Designing a nanobody against an ArnR1-like winged helix-turn-helix protein

The target is an ArnR1-like winged helix-turn-helix domain-containing protein from unclassified Archaea, and the binder is a nanobody.

Target sequence: MRRDSTRVIYDILVLAERGASKTQIVYRGNLNFRFAGPYIDFLLERDLVRLESKAAGRVPSYHLTERGVRFLRLLSQVEAELVGFSP

Starting nanobody: QVQLVESGGGLVQAGGSLRLSCAASGSTDEVLVQGWYRQAPGKQRELVATISSDGNTYYADSVKGRFTISRDNAKNTVYLQMNSLKPEDTAVYYCRHIVFRGGVQQNYWGQGTQVTVSS

Computed backbone of the complex, before any changes:
Amino acid sequence: MRRDSTRVIYDILVLAERGASKTQIVYRGNLNFRFAGPYIDFLLERDLVRLESKAAGRVPSYHLTERGVRFLRLLSQVEAELVGFSP
Amino acid sequence: QVQLVESGGGLVQAGGSLRLSCAASGSTDEVLVQGWYRQAPGKQRELVATISSDGNTYYADSVKGRFTISRDNAKNTVYLQMNSLKPEDTAVYYCRHIVFRGGVQQNYWGQGTQVTVSS
């Protein structure tokens, strides 16, 4: 089964739970830079993530908003209900 | 601090065109995403179109092929060209800037501009 947009979103939100730079999202999410951009833009637009820098000169990272946490929780519930389903 | 001012709304007949402008004052260089949203009476605000700092665009299915978002960085202005307007496009249109400044993400909204499409 190919990784659809919902799965990519889920994977990015999981990475953002601990904070993730764009480079970390690309690398750990098995994405490429051009592919990741539109997903990050969507997450920013929907207020599911926010960009933060902990200190001057540090690479900024994406973190979940309150909306993002709730959205990830919903996605996790869907994933849990689908465990073992493999048509 | 950034202020966004929409302009270009008005009354237009179905099939007509309008161009909305969103001018920013006090803007920063680190734009993340800019966009247009609309809210019709009794409905929730919905996304119409976005443009990213990299120039990637997104359009709601209801406006694809009819609306075009663009940006003029020299004027700190984002545009929405609306062609082939339908009565269903009647709404207050809001522009939005998502920017990164001083290590924090900031989210700005305009006051809105009314678009009314008569049949």

All structures here are computed rather than measured, and so is every effect on binding, which is judged from how a structure prediction model scored the interface. Residues are numbered sequentially along each chain.

What happens when D54S in the second binding loop (CDR2) is paired with F100L in the third (CDR3)? Prediction: far worse, so the starting design stays the current lead. In that lead, the binder's Asp54 sits lightly against the target's Lys22, while Phe100 packs on Leu51, Glu52 and Pro60. The variant gives no reliable pose, so its new contacts can't be read. One possible reason is that serine gives up the negative charge facing Lys22, but the two swaps can't be separated.

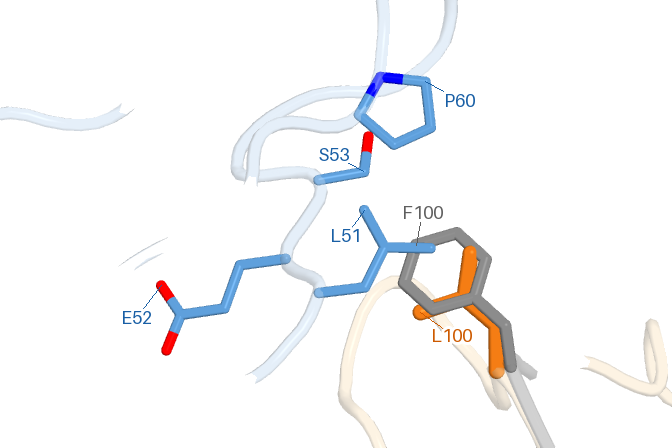
F100L beside target residues Leu51, Glu52, Ser53 and Pro60, with the old side chain in gray, the new one in orange and the target's residues in blue. Only one of the repeated predictions is pictured each time, with dashes for its possible hydrogen bonds; only those that persist from model to model count as bonds in the text.

Can the loops take more polar side chains, with L32Y in CDR1 and S52D in CDR2? Prediction: predicted affinity is far lower, and the lead is unchanged. The binder's Leu32 packs on the target's Leu44 and Leu51, an oily pairing, and Ser52 lies at the edge of Asp41. The model finds no dependable placement for the variant. Asp52 would bring a negative charge towards the target's own Asp41, which may contribute.

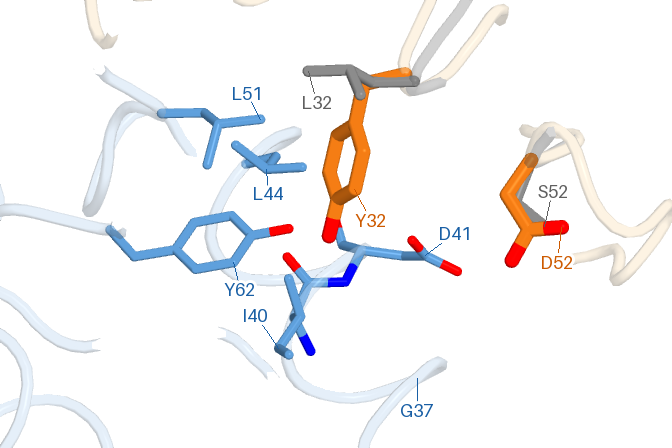
L32Y and S52D laid onto the earlier design's pose, near target residues Gly37, Ile40, Asp41, Leu44, Leu51 and Tyr62.

What if charge changes at two positions without steady contacts, through E30R in CDR1 and S53E in CDR2? Prediction: this variant ranks far better and becomes the current lead. Arg30 only grazes the target's Leu51 and Pro60, and Glu53 still has no steady contact. The clearer changes are elsewhere: the binder's Ser52 now packs on Asp41, and Arg96 forms a salt bridge with Glu45, though Val33 loses its packing on Asp41. Replacing an acid with a base at 30 may suit a site containing several acids, but that doesn't account for Glu53, and neither swap is tested alone.

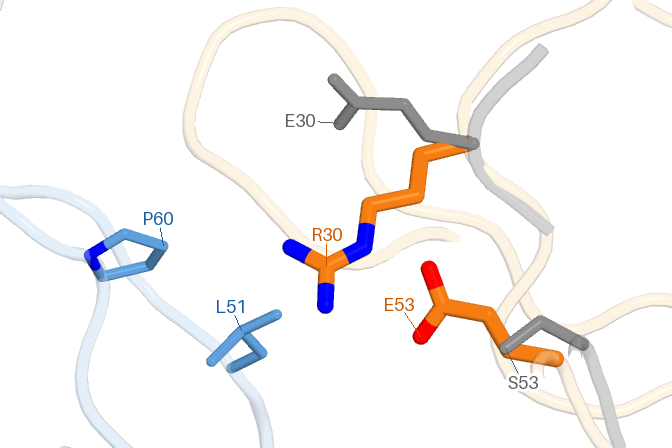
E30R and S53E, shown with target residues Leu51 and Pro60.

Do larger oily side chains help, with V33L in CDR1 and G103L in CDR3? Prediction: predicted affinity rises, and both swaps are carried forward. Val33 packs on the target's Leu44, whereas Leu33 packs on Asp41 and Glu45. At 103, the backbone-to-backbone hydrogen bond with Ser53 survives, and the new leucine adds packing on Ser53 and Ala55. There are losses too: Leu32 no longer packs on Leu44, and Ser52 gives up its hydrogen bond to and packing on Asp41. A likely gain is the extra surface that leucine offers where glycine has no side chain.

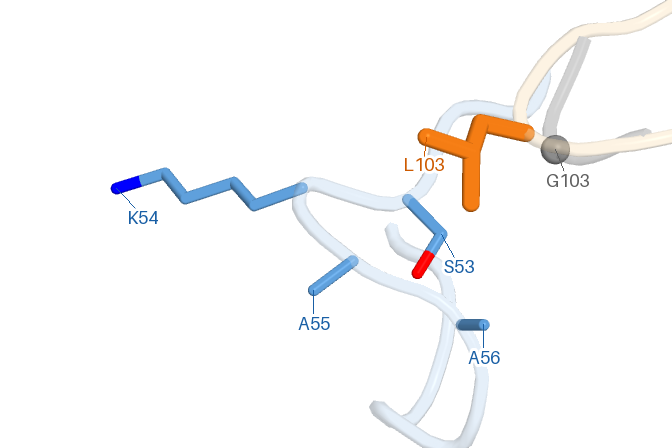
G103L beside target residues Ser53, Lys54, Ala55 and Ala56.

Would two new positive charges, T50R in CDR2 and F100R in CDR3, suit the target's acids? Prediction: far worse, and the lead holds. Thr50 merely brushes the target's Glu45, while Arg50 packs on it. Arg100 keeps Phe100's packing on Leu51 and Pro60 and gains a hydrogen bond to Ser53, but loses the contact with Glu52. Meanwhile, the binder's Arg96 loses its salt bridge with Glu45. Perhaps Arg50 crowds or competes with Arg96 around that single acid.

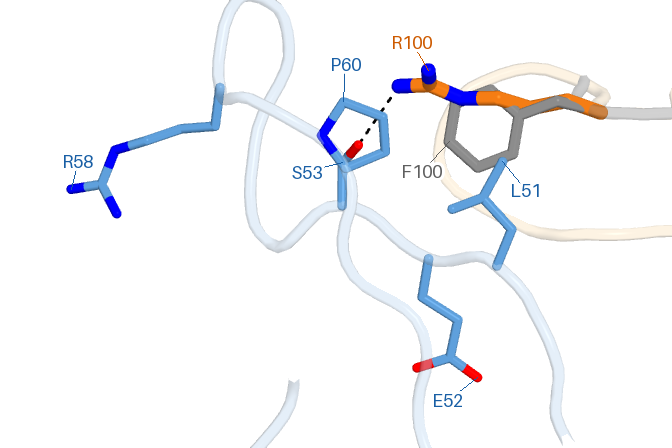
F100R beside target residues Leu51, Glu52, Ser53, Arg58 and Pro60.

How about S52I in CDR2 with L103V in CDR3? Prediction: the variant ranks far worse and is set aside. Ser52 has only a light touch on the target's Asp41, while Leu103 combines its backbone hydrogen bond to Ser53 with packing on Ser53 and Ala55. No trustworthy pose emerges for the pair. An oily isoleucine is a doubtful neighbour for the charged Asp41, though the contacts don't settle which swap does the harm.

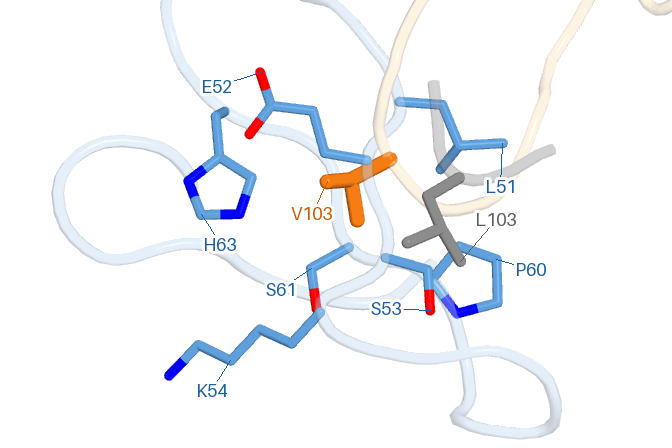
L103V laid onto the earlier design's pose, near target residues Leu51, Glu52, Ser53, Lys54, Pro60, Ser61 and His63.

Can F100M and Q105I, both in CDR3, replace an aromatic and a polar side chain? Prediction: predicted affinity falls sharply, so neither is kept. Phe100 packs on the target's Leu51, Glu52 and Pro60. Gln105 packs on Arg50 and holds Leu51 twice, through a backbone-to-backbone hydrogen bond and through its side chain, which bonds to Leu51's backbone. The variant has no pose worth reading. Isoleucine can't make that side-chain hydrogen bond, which is a plausible part of the loss.

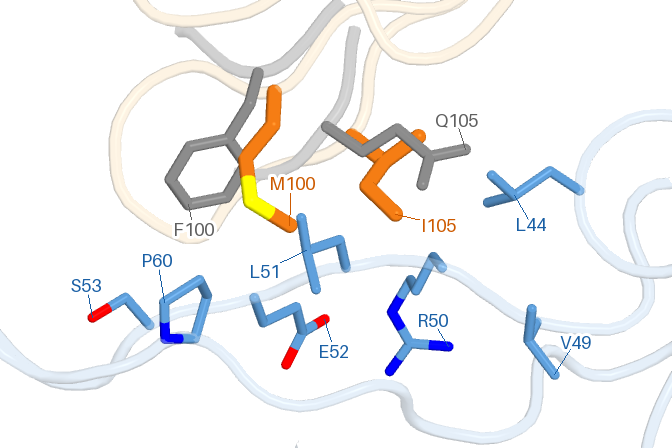
Q105I and F100M laid onto the earlier design's pose, near target residues Leu44, Val49, Arg50, Leu51, Glu52, Ser53 and Pro60.

Does the smaller valine fare differently in I98V and Q105V, again both in CDR3? Prediction: far worse once more, and the current lead survives. Ile98 sits loosely by the target's Leu44, and Gln105 has the Arg50 and Leu51 contacts just described. The model can't place this variant with confidence. Like isoleucine, valine has no polar group to bond with Leu51's backbone, which may matter more than the small trim at 98.

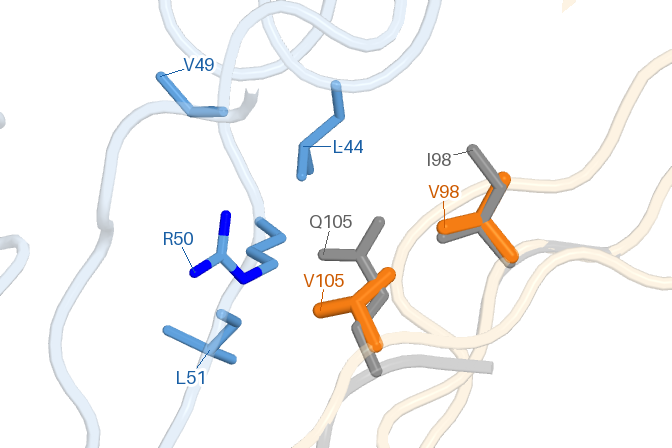
Q105V and I98V laid onto the earlier design's pose, near target residues Leu44, Val49, Arg50 and Leu51.

What follows from adding a ring in CDR1 with L33F and removing one in CDR3 with F100G? Prediction: this ranks far worse, leaving the lead in place. Leu33 packs on the target's Asp41 and Glu45, and Phe100 covers Leu51, Glu52 and Pro60. With the swaps, the interface can't be modelled reliably. Glycine has no side chain to replace phenylalanine's packing, a likely cost, while the effect of Phe33 remains unclear.

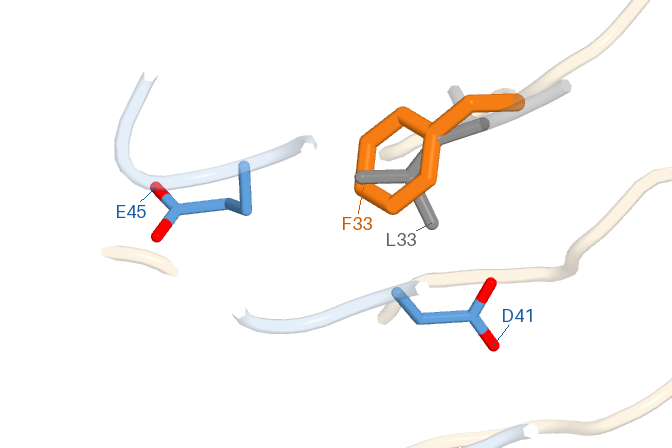
L33F beside target residues Asp41 and Glu45.

Are close relatives accepted in CDR3, with F100Y and L103I? Prediction: predicted affinity is about the same, so the lead isn't replaced. Tyr100 keeps all of Phe100's packing on Leu51, Glu52 and Pro60 and adds a hydrogen bond to the target's Ser53. Ile103 keeps the backbone hydrogen bond to Ser53, but its packing moves from Ser53 and Ala55 to Ala55 and Ala56. Similar size and character probably explain the tolerance.

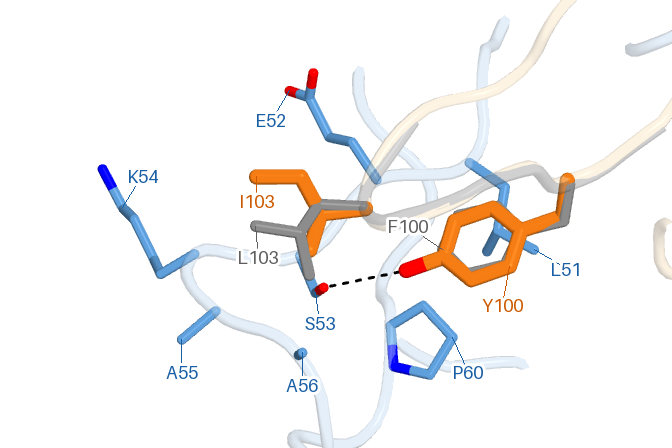
L103I and F100Y beside target residues Leu51, Glu52, Ser53, Lys54, Ala55, Ala56 and Pro60.

Can tyrosine serve at two positions, L32Y in CDR1 and R96Y in CDR3? Prediction: far worse, with nothing carried forward. Leu32 now packs on the target's Leu51 alone. Arg96 has a salt bridge with Glu45 and a side-chain hydrogen bond to that residue's backbone. The variant yields no secure pose. Tyrosine lacks arginine's positive charge, so losing the salt bridge is a reasonable suspect.

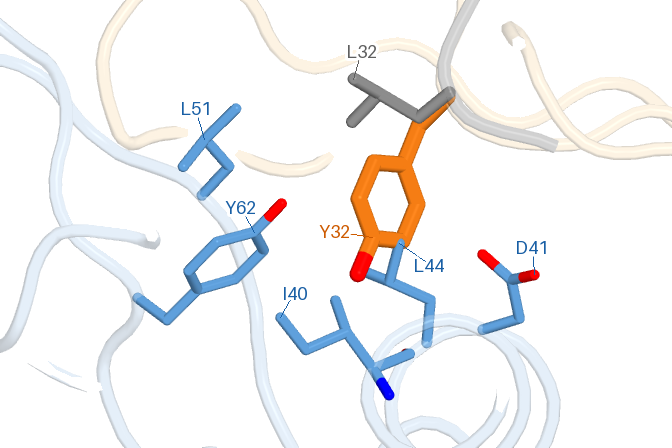
L32Y laid onto the earlier design's pose, near target residues Ile40, Asp41, Leu44, Leu51 and Tyr62.

If the side chains stay oily, do L32F in CDR1 and I98L in CDR3 work? Prediction: predicted affinity is far lower, and the lead remains. Leu32 packs on the target's Leu51, and Ile98 lies lightly against Leu44. Again there is no solid pose to compare. Both swaps preserve oily character, so the contacts offer no clear explanation; shape may matter here, but that is a guess.

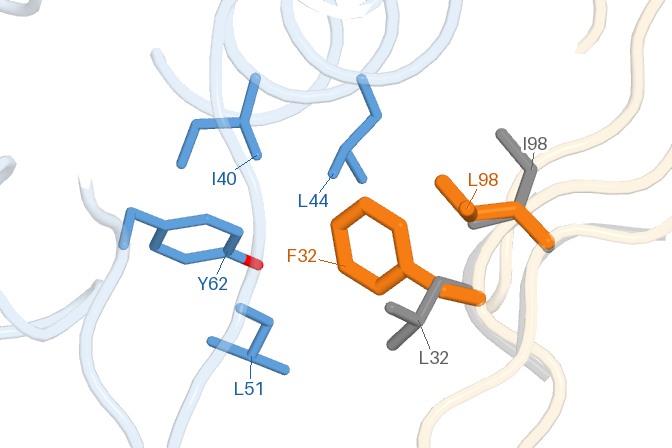
L32F and I98L laid onto the earlier design's pose, near target residues Ile40, Leu44, Leu51 and Tyr62.

What do D54E in CDR2 and F100M in CDR3 do together? Prediction: the variant ranks about level with the lead, which is retained. In the lead, Asp54 forms a salt bridge with the target's Lys22. Glu54 keeps it, but also comes near the like-charged Asp41. Met100 packs only on Leu51, giving up Glu52 and Pro60. The preserved charge pairing may help the variant hold level despite the thinner packing.

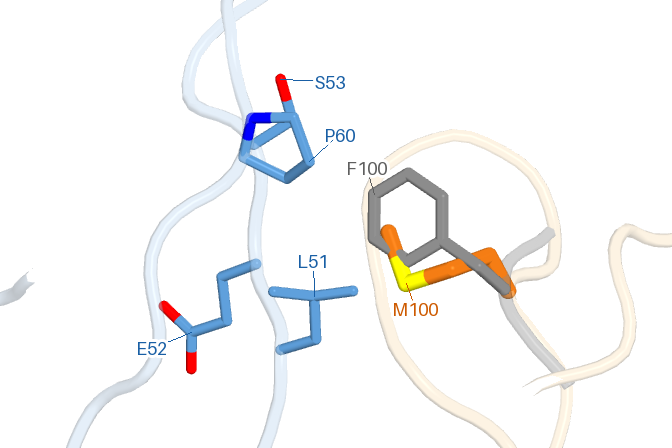
F100M beside target residues Leu51, Glu52, Ser53 and Pro60.

Is there room for N56V in CDR2 and Q105Y in CDR3? Prediction: far worse, and both are dropped. Asn56 skims the target's Pro38 and Asp41, while Gln105 packs on Arg50 and bonds to Leu51. The model reaches no convincing pose. Tyrosine is polar at its tip but much bulkier than glutamine, so size may be the problem at 105; the pairing leaves this open.

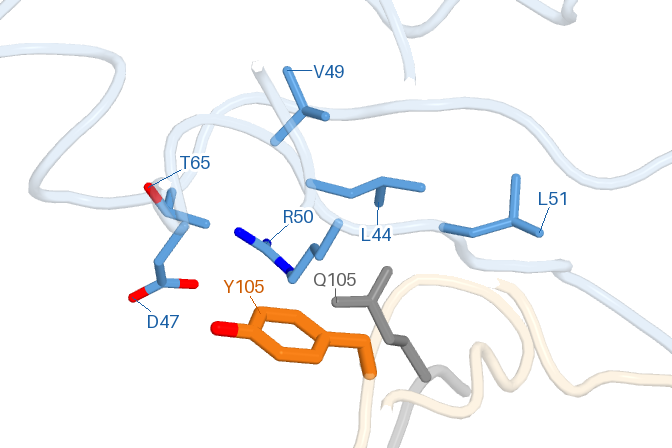
Q105Y laid onto the earlier design's pose, near target residues Leu44, Asp47, Val49, Arg50, Leu51 and Thr65.

What if both positions shrink, through S52G in CDR2 and Q105S in CDR3? Prediction: predicted affinity is higher, and the variant becomes the current lead. Gly52 still just touches the target's Asp41. Ser105 retains both hydrogen bonds to Leu51 and packs on Leu51 instead of Arg50. Nearby, the binder's Asn56 gains packing on Pro38, Arg96 on Glu45 and Ile98 on Leu44. Serine's small, polar side chain seems to suit this spot, although the share owed to each swap is unknown.

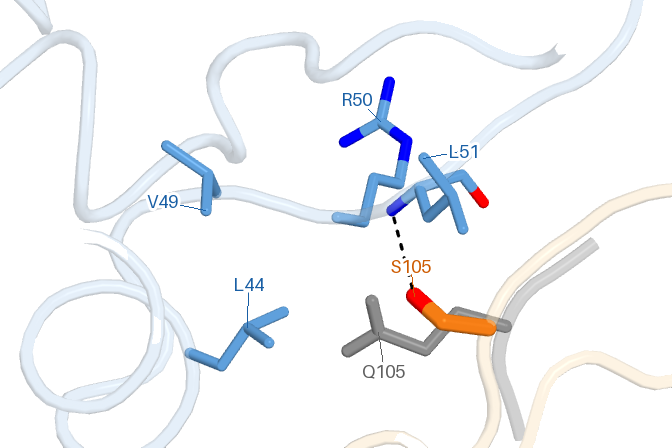
Q105S beside target residues Leu44, Val49, Arg50 and Leu51.

Can L33R in CDR1 and I98Q in CDR3 exploit the acids further? Prediction: this ranks far worse, and the lead stays. Arg33 does form a salt bridge with the target's Asp41, but the whole pose shifts. Arg96 now pairs with Asp41, and the binder's framework Arg45 pairs with Glu45 while lying near the like-charged Arg46. Leu32 loses Leu51, Tyr37 its hydrogen bond to Glu45, and Leu47 its packing on Glu45. Gln98 is left with faint contacts to Leu44 and Leu51. Polar side chains probably fit poorly where leucine and isoleucine had packed.

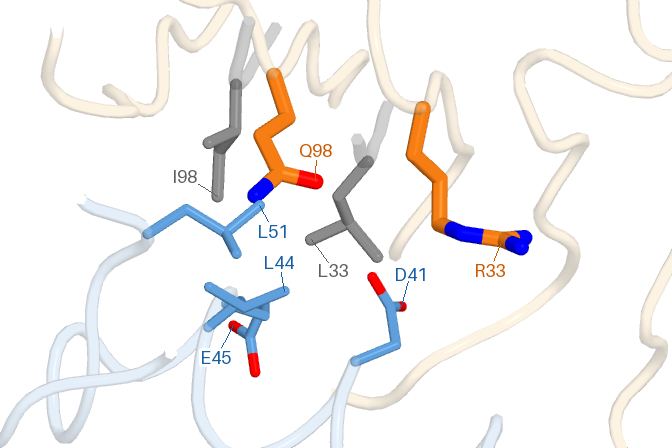
L33R and I98Q beside target residues Asp41, Leu44, Glu45 and Leu51.

The overall best is therefore the lead carrying E30R, V33L, S52G, S53E, G103L and Q105S, with predicted affinity far higher than the start.

Final nanobody: QVQLVESGGGLVQAGGSLRLSCAASGSTDRVLLQGWYRQAPGKQRELVATIGEDGNTYYADSVKGRFTISRDNAKNTVYLQMNSLKPEDTAVYYCRHIVFRGLVSQNYWGQGTQVTVSS

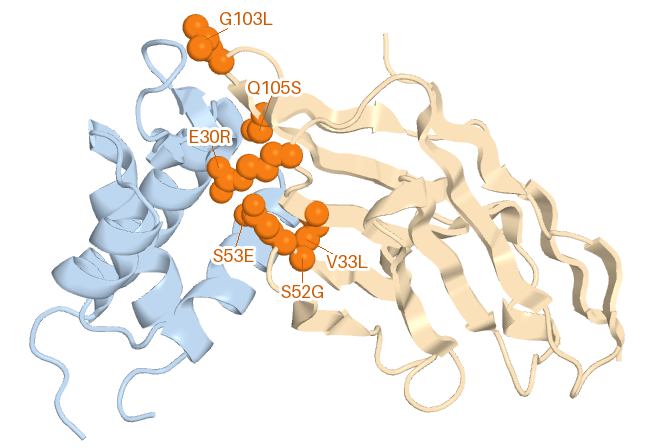
The whole final complex, with the target in pale blue, the binder in pale orange and the side chains that differ from the start as orange spheres.

What does this target want from a binder? The predictions favor an oily core flanked by well-placed charge. Leucine at 32 and 33 and isoleucine at 98 pack around the target's Asp41, Leu44, Glu45 and Leu51; every replacement tried for these three belongs to a far worse variant, though always with a partner swap. Position 100 favors a sizeable side chain: phenylalanine and tyrosine keep the fullest packing, and methionine can hold level, while leucine, glycine and arginine appear only in losing pairs. At 103, leucine or isoleucine looks suitable.

Charge is best matched to its partner: arginine at 96 for Glu45, and an acid at 54 for Lys22. Position 105 favors a compact polar side chain that can bond to Leu51's backbone, with serine in the best design and valine, isoleucine and tyrosine all in losing ones. At 52, the predictions lean towards something small, and away from aspartate or isoleucine beside Asp41. The main thing to avoid is adding charge for its own sake: the extra arginines at 50, 100 and 33 all gain contacts, yet their variants rank far worse. Because swaps came in pairs, these are leanings to test singly, not settled rules.